Interviewer: The target is the nascent polypeptide-associated complex subunit alpha-like UBA domain-containing protein from Teratosphaeriaceae.

Its sequence is: MAAQETPSAPAKTPAQTAKPYGTAAAAAEKAKKATKAPPKAEEDKPSPEEALKAVEKLETKTKAVNANNIARVANSQLTANNENLLPLMSLKTGKPIEKFPATSKDIEKLSVTTVDAILNALEADRAGAEPIKKEKLRLQIGLKPNPA

The starting minibinder is: QDDDSDDDDSDRLRKQVRAEREEQLSEQGSPLDKLIKYVDENSDLKGSPLFKKIVRKLYDIRGEFAENIKRVLQ

Folding the sequences together gives this model.
Amino acid sequence: MAAQETPSAPAKTPAQTAKPYGTAAAAAEKAKKATKAPPKAEEDKPSPEEALKAVEKLETKTKAVNANNIARVANSQLTANNENLLPLMSLKTGKPIEKFPATSKDIEKLSVTTVDAILNALEADRAGAEPIKKEKLRLQIGLKPNPA
Amino acid sequence: QDDDSDDDDSDRLRKQVRAEREEQLSEQGSPLDKLIKYVDENSDLKGSPLFKKIVRKLYDIRGEFAENIKRVLQ
């Protein structure tokens, strides 16, 4: 019963079902297809400069997430609605979010456009009517739900 | 007028926000893994000052990512 073993050559077809995009690094998949042959460093690898840019982008987002987590803890400890909030950082830019409310009381004065911009900077969902969006913003800042 | 008389809606929003933060953690891990593989695959560049800078930043990022996990999941 040896008729099934003739295709000895196809033992090296791991890329047949690979999609160009996945949860793993797509650049590594492309390198696998090309590096079975002699490596051609310029074609399949990012330059060290491109790699540094990717590292700095990840650094920016990771630091913004960390700063926001710290700010949320501090904001959760506030006891009055007129105390200053610690502002959050944009996950997209790593910089302080523009028009961030100075106090919990000021959240109620924000336009829907401003609330949407802040939620977008936090990469948060913007669905819902204005009262729901403002409550999502309070939760994103680290405040407790409004008491009844 | 009416305040948060629907406490179940507030609970649902809290859970939704928490789930979004947990998803954001997963999205940080994928780029980190990709860059670690880049460093492993290009270790022949270890004498380069630029490569050393990349490696040092990756160590720092990995540490901050671990702190982010702890703060989100507490």

Designer: Every structure and binding effect here is computed, not measured.

Interviewer: Does the F65H variant gain or lose affinity against the starting design?

Designer: Neither, in the prediction. The binder's Phe65, on helix 2, only grazes target Thr62, and histidine does the same, so ring chemistry probably matters little here. Binder Lys57 loses its contact with target Leu52 at no evident cost. The starting design remains the current lead.

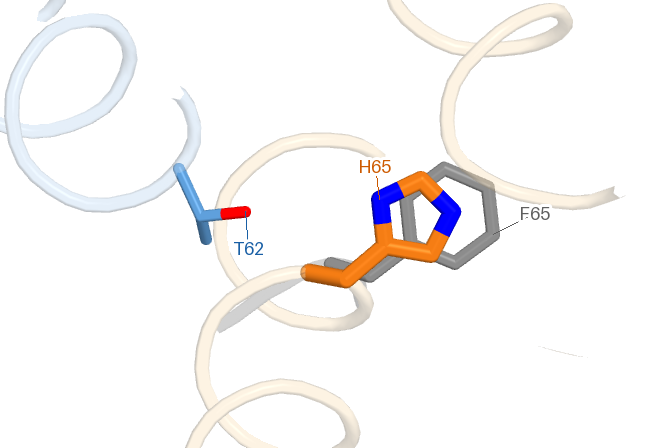
F65H beside target Thr62, with the old side chain gray, the new one orange and target residues blue. The close-ups each come from a single predicted structure, whose polar contacts are dashed; the discussion ignores those that don't recur across predictions.

Interviewer: What's the binding outcome of E20K?

Designer: A predicted reduction, so the swap is dropped. Glu20, on binder helix 1, sits near the like-charged target Asp125, yet lysine only brushes target Glu123, Ala124 and Asp125. Binder Gln16 and Arg21 each lose a hydrogen bond, and binder Arg14 leaves target Pro145. Those losses may outweigh any relief of repulsion.

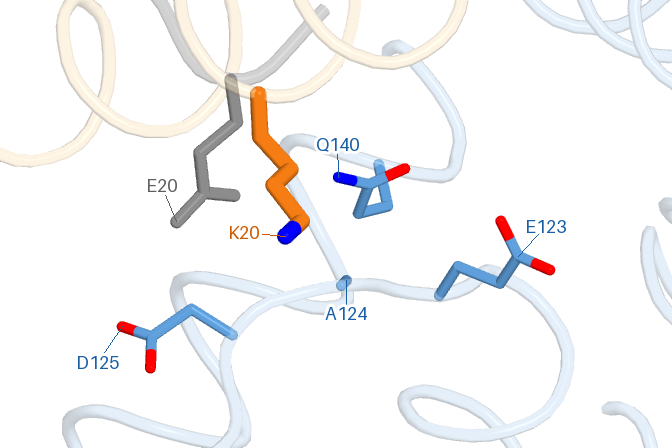
E20K with target Glu123, Ala124, Asp125 and Gln140.

Interviewer: Is D9L likely to gain or lose affinity?

Designer: It is predicted to gain. Asp9, on binder helix 1, has no stable partner, whereas leucine rests against target Ile132. Covering that hydrophobic side chain plausibly extends the interface. Binder Gln28 also picks up target Leu58. This variant becomes the current lead.

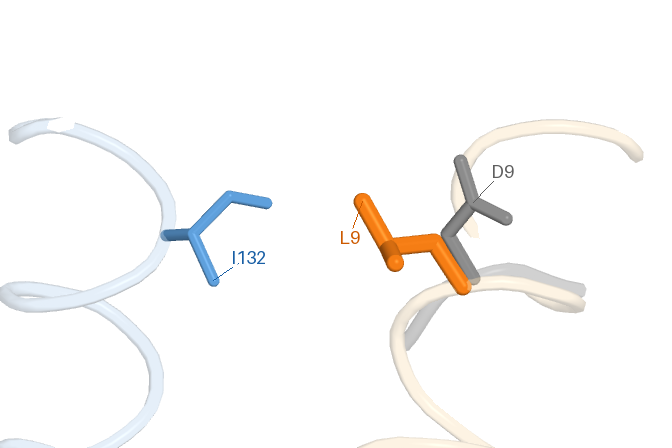
D9L beside target Ile132, with the old binder laid onto the new pose.

Interviewer: Up, down or flat after L32V?

Designer: Sharply down in predicted binding, so the binder keeps Leu32. Both side chains reach target Leu58 from helix 1, but with valine, binder Gln28 loses that same partner and binder Glu64 loses a salt bridge to target Lys63. Valine is shorter and less suited to helices, which may unsettle the local fit.

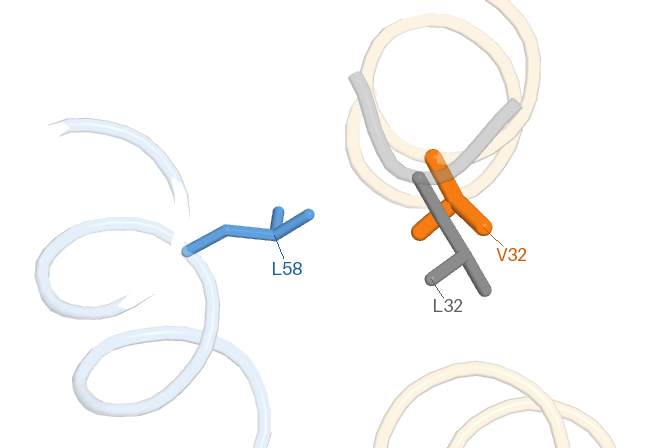
L32V beside target Leu58.

Interviewer: Does L25E strengthen binding?

Designer: No, modelled binding gets far weaker. Leu25, on binder helix 1, makes no lasting target contact, while glutamate meets target Val65 and hydrogen-bonds to target Asn69. Elsewhere, binder Gln24 and Gln28 gain hydrogen bonds as binder Arg21 and Glu64 lose them. These contacts don't explain so large a drop, though partly burying a charge could be costly. Leucine stays.

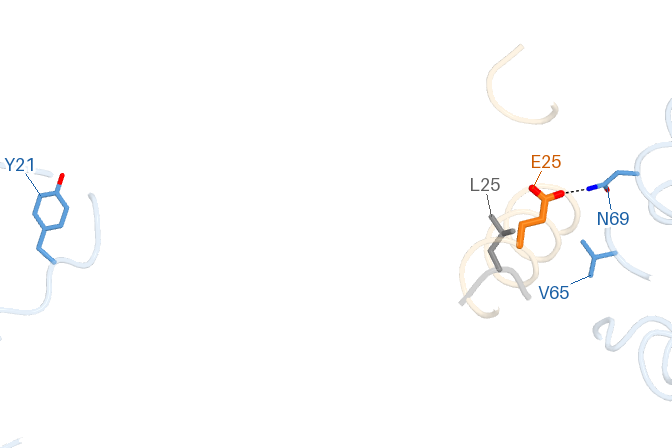
L25E with target Tyr21, Val65 and Asn69.

Interviewer: Does R71Y lose or gain affinity relative to the current lead?

Designer: It gains predicted affinity and is carried forward with D9L. Near the end of binder helix 2, arginine lies against target Asn69 and Ile70. Tyrosine keeps the first and trades the second for target Val73, and binder Asn68 gains a hydrogen bond to target Asn66 as binder Glu64 loses one. A neutral ring probably suits this partly hydrophobic patch better.

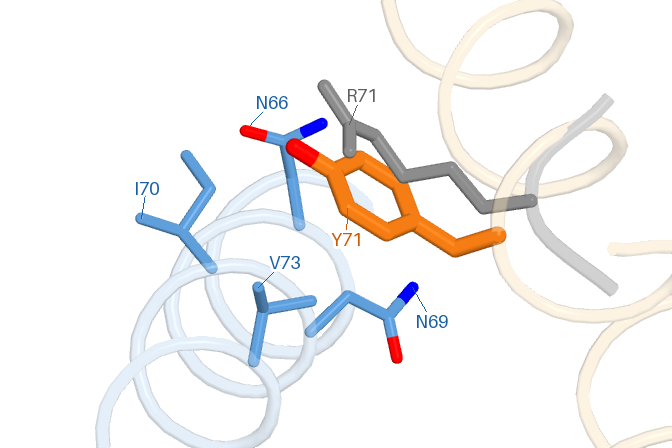
R71Y with target Asn66, Asn69, Ile70 and Val73.

Interviewer: What comes of R14K, V17F and N42D together?

Designer: A large reduction in computed binding, so none is kept. On binder helix 1, Arg14 contacts target Leu139 and Pro145, and Val17 contacts target Leu139 and Gln140. Neither replacement holds on to the target, and binder position 42 has no steady partner either way. Binder Leu9, Leu13 and Gln16 lose contacts too, suggesting this stretch lifts away, but no single swap can be blamed.

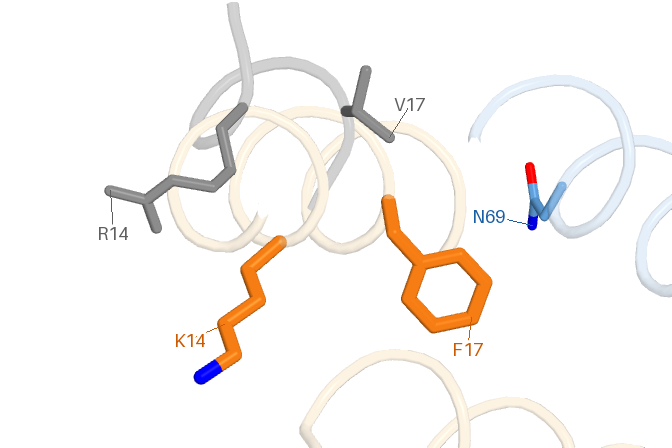
V17F and R14K with target Asn69, the old binder laid onto the new pose.

Interviewer: How do you assess L50I, a likely gain or loss?

Designer: Likely neither; predicted affinity holds. On binder helix 2, both side chains sit against target Pro48, Glu49 and Leu52, so this patch seems to accept either branching pattern. The current lead keeps leucine.

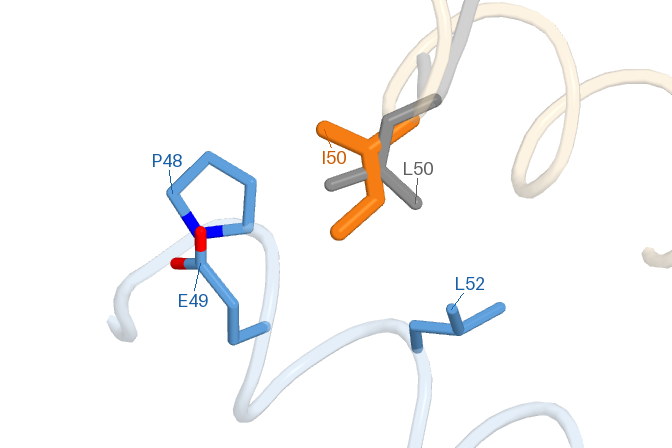
L50I with target Pro48, Glu49 and Leu52.

Interviewer: Is binding up, down or flat after V17I, P31I and E67A?

Designer: Up, by prediction, and all three join the current lead. Binder Ile17 keeps valine's partners, target Leu139 and Gln140, while the hydrogen bond to Gln140 passes from binder Glu20 to Arg21. Binder Ile31 touches target Leu58 less than proline does, and binder position 67 only skims target Asn66 either way. Removing a proline from helix 1 or adding alanine to helix 2 might steady the helices, but this variant can't separate the effects.

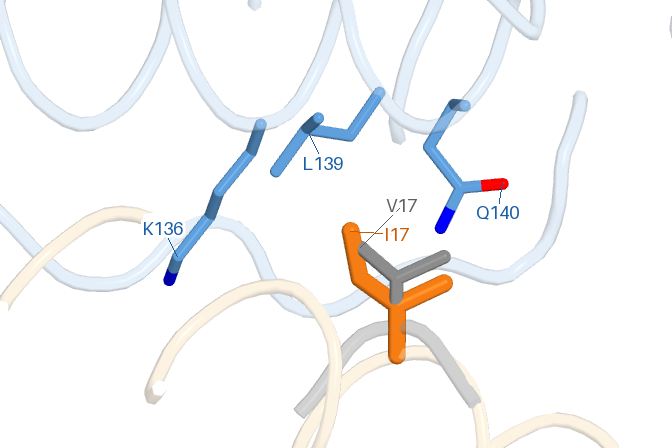
V17I with target Lys136, Leu139 and Gln140.

Interviewer: Do R21K, L32K and F65V strengthen binding?

Designer: No, it is predicted to be far weaker, and they are discarded. At binder position 21, lysine loses arginine's packing against target Arg72 and its hydrogen bond to target Gln140, yet stays near Arg72's positive charge. Binder Lys32 scarcely reaches target Leu58, which leucine covers, and binder position 65 remains marginal. Either lysine could be responsible, since each gives up close contact.

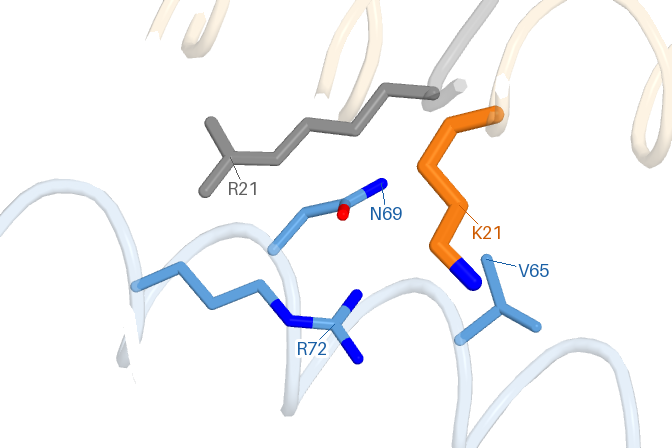
R21K with target Val65, Asn69 and Arg72, the old binder laid onto the new pose.

Interviewer: Does the variant with L13R, I54L and F65Y gain or lose affinity?

Designer: It loses predicted affinity, so the current lead stands. Leu13, on binder helix 1, nestles among target Ile132, Glu135, Lys136 and Leu139. Arginine adds a salt bridge to Glu135 but gives up the last two. On helix 2, binder Leu54 trades target Pro48 for Val55, and binder Tyr65 has no stable contact. Lost hydrophobic packing may outweigh the new charge pair, though the swaps are confounded.

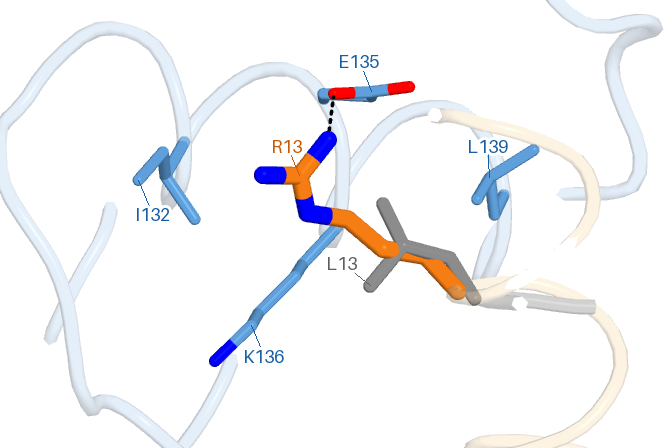
L13R with target Ile132, Glu135, Lys136 and Leu139, the old binder laid onto the new pose.

Interviewer: What's the outcome of R14F, I17L and I61Y?

Designer: A large predicted reduction, and none is retained. In the current lead, binder Arg14 and Ile17 share target Leu139, while Ile61, on binder helix 2, fits among target Val55, Leu58, Glu59 and Thr62. The variant can't be placed reliably on the target, so its contacts are unknown. Crowding by the new rings is only a guess.

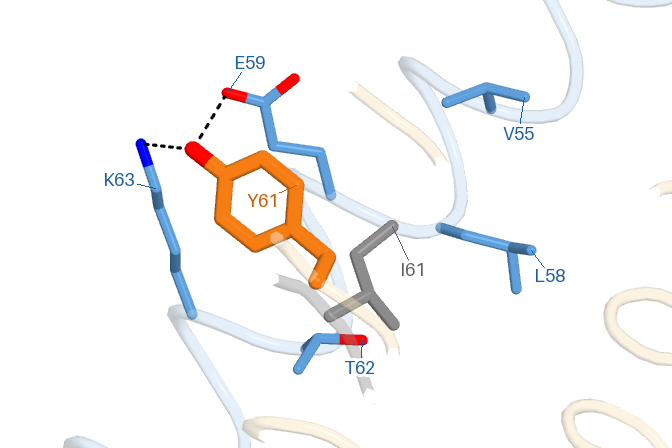
I61Y with target Val55, Leu58, Glu59, Thr62 and Lys63.

Interviewer: Would you expect Y71F to gain or lose affinity?

Designer: Neither; affinity is expected to hold. Phenylalanine meets target Asn69 and Val73 just as the binder's tyrosine does, suggesting that the ring does the work and the hydroxyl is dispensable. The current lead keeps Tyr71.

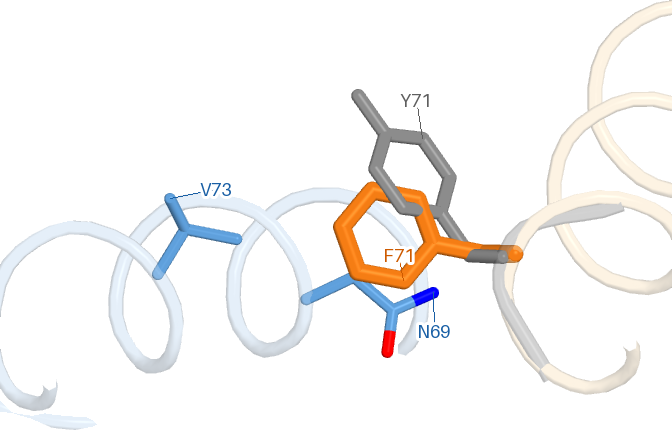
Y71F with target Asn69 and Val73, the old binder laid onto the new pose.

Interviewer: Up, down or flat with F65Y alone?

Designer: Flat, as computed, so the binder keeps Phe65. Its faint touch on target Thr62 disappears with tyrosine, apparently harmlessly. That points to L13R, I54L or both as the likelier cause of the loss when they accompany this swap.

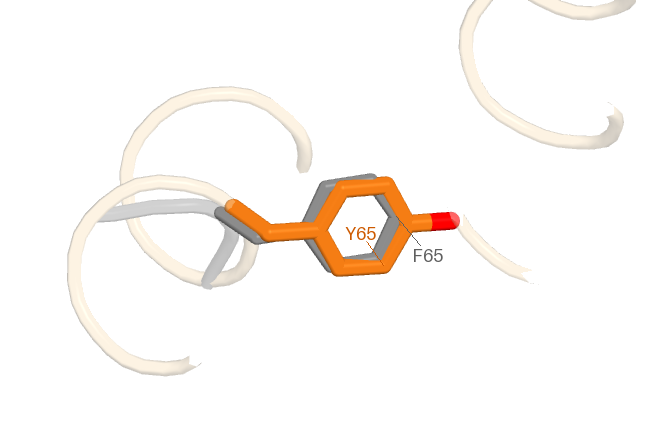
F65Y with the old binder laid onto the new pose and no target residue near enough to draw.

Interviewer: Does E64N strengthen binding?

Designer: No, predicted binding stays about the same. In the current lead, Glu64 on helix 2 only brushes target Thr62 and Lys63, as does asparagine, so its charge seems to add little. Binder Ile61 loses contact with target Thr62 without a clear penalty. Glutamate stays.

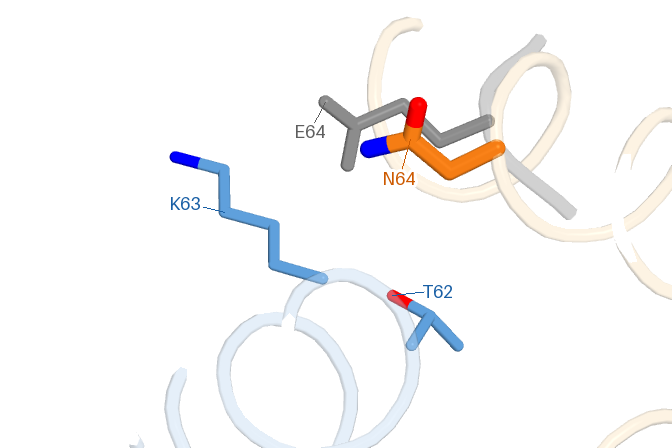
E64N with target Thr62 and Lys63.

Interviewer: Is affinity gained or lost with K57M?

Designer: Neither, as modelled. Lys57, on binder helix 2, lies along target Leu52, Val55 and Glu56 and forms a salt bridge with target Glu59. Methionine loses the bridge and the Leu52 contact but rests against target Val55, Glu56 and Glu59. A long side chain may matter more here than its charge. The swap isn't adopted.

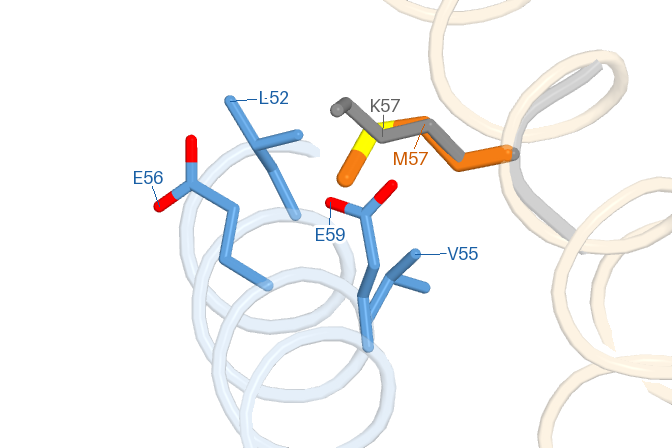
K57M with target Leu52, Val55, Glu56 and Glu59, the old binder laid onto the new pose.

Interviewer: What does D7E do to binding?

Designer: No meaningful shift is predicted. Asp7, early in binder helix 1, grazes target Asn146, and glutamate finds no regular partner. Keeping the same charge at the interface's edge probably changes little, and aspartate remains.

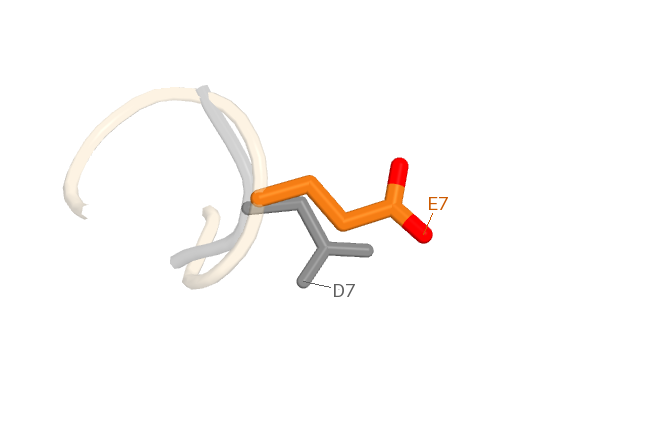
D7E with the old binder laid onto the new pose and no target residue close enough to show.

Interviewer: Are E20H, I61H and Y71L together likely to raise or lower affinity?

Designer: They are predicted to lower it greatly and are set aside. Binder His20 hydrogen-bonds to the target backbone at Glu123 instead of Asp125. Binder His61 bonds to target Glu59 but abandons target Val55, Leu58 and Thr62, and binder Leu71 exchanges target Val73 for Ile70. Binder Arg21 and Asn68 also lose hydrogen bonds. Losing isoleucine's hydrophobic fit is a plausible cause, but it isn't isolated.

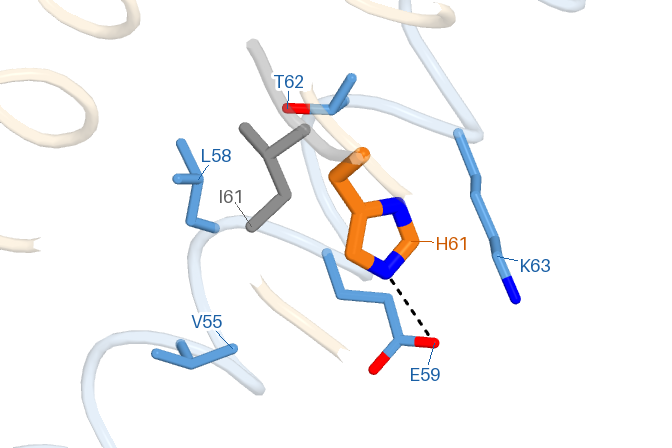
I61H with target Val55, Leu58, Glu59, Thr62 and Lys63.

Interviewer: Up, down or flat after I17V?

Designer: Flat in the prediction, so the binder keeps Ile17. Valine holds target Leu139 but not Gln140, and the nearby hydrogen bonds of binder Glu20 and Arg21 revert. Since undoing V17I costs little, the earlier gain probably owes more to P31I, E67A or both.

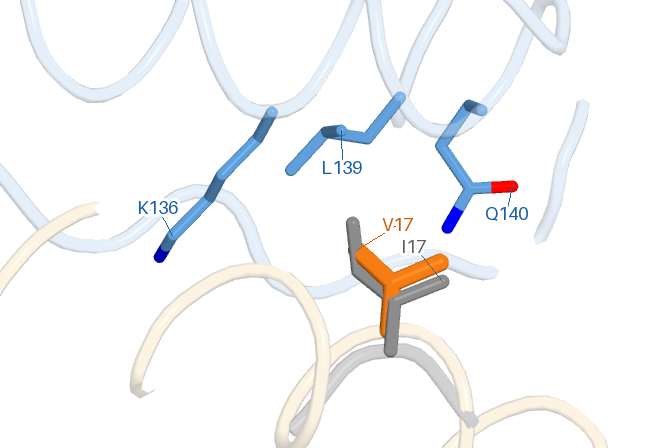
I17V with target Lys136, Leu139 and Gln140.

Interviewer: Which design is best overall?

Designer: The one carrying D9L, V17I, P31I, E67A and R71Y. It is predicted to bind far better than the start, with a confidently modelled interface.

Its sequence is: QDDDSDDDLSDRLRKQIRAEREEQLSEQGSILDKLIKYVDENSDLKGSPLFKKIVRKLYDIRGEFAANIKYVLQ

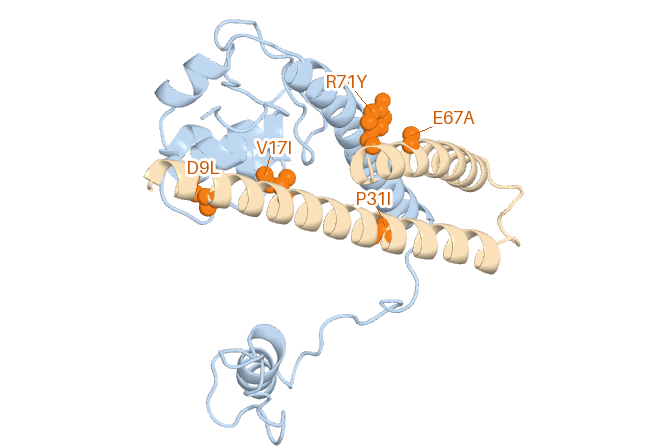
The whole final complex, with the target pale blue, the binder pale orange and side chains that differ from the start as orange spheres.

Interviewer: What does this target want from a binder?

Designer: The predictions favor two helices covering two largely hydrophobic patches. Along the target's stretch from Pro46 to Thr62, binder Leu32, Leu35, Tyr38, Leu50, Ile54, Leu58 and Ile61 supply the packing, alongside a long lysine or methionine at 57. Further on, binder Asn68 hydrogen-bonds to target Thr62 and Asn66, and an aromatic ring at binder position 71 suits target Asn69 and Val73.

At the other patch, around target Ile132 and Leu139, they favor binder Leu13, Arg14 and valine or isoleucine at 17, with hydrogen bonds from binder Glu20, Arg21 and Gln24. Leucine is preferred to aspartate at binder position 9, although its Ile132 contact isn't a steady feature of the final model. Binder Ile31 and Ala67 may help indirectly, while positions 7, 64 and 65 tolerate the single swaps tried.

In the binder, the predictions argue against shortening Leu32 to valine, putting glutamate at 25 or reversing the charge at 20. Less certainly, because the swaps come in groups, they disfavor rings at 17 and 61 and charges at 13 and 32. Across these variants, preserving hydrophobic fit appears to serve predicted binding better than adding a hydrogen bond or salt bridge.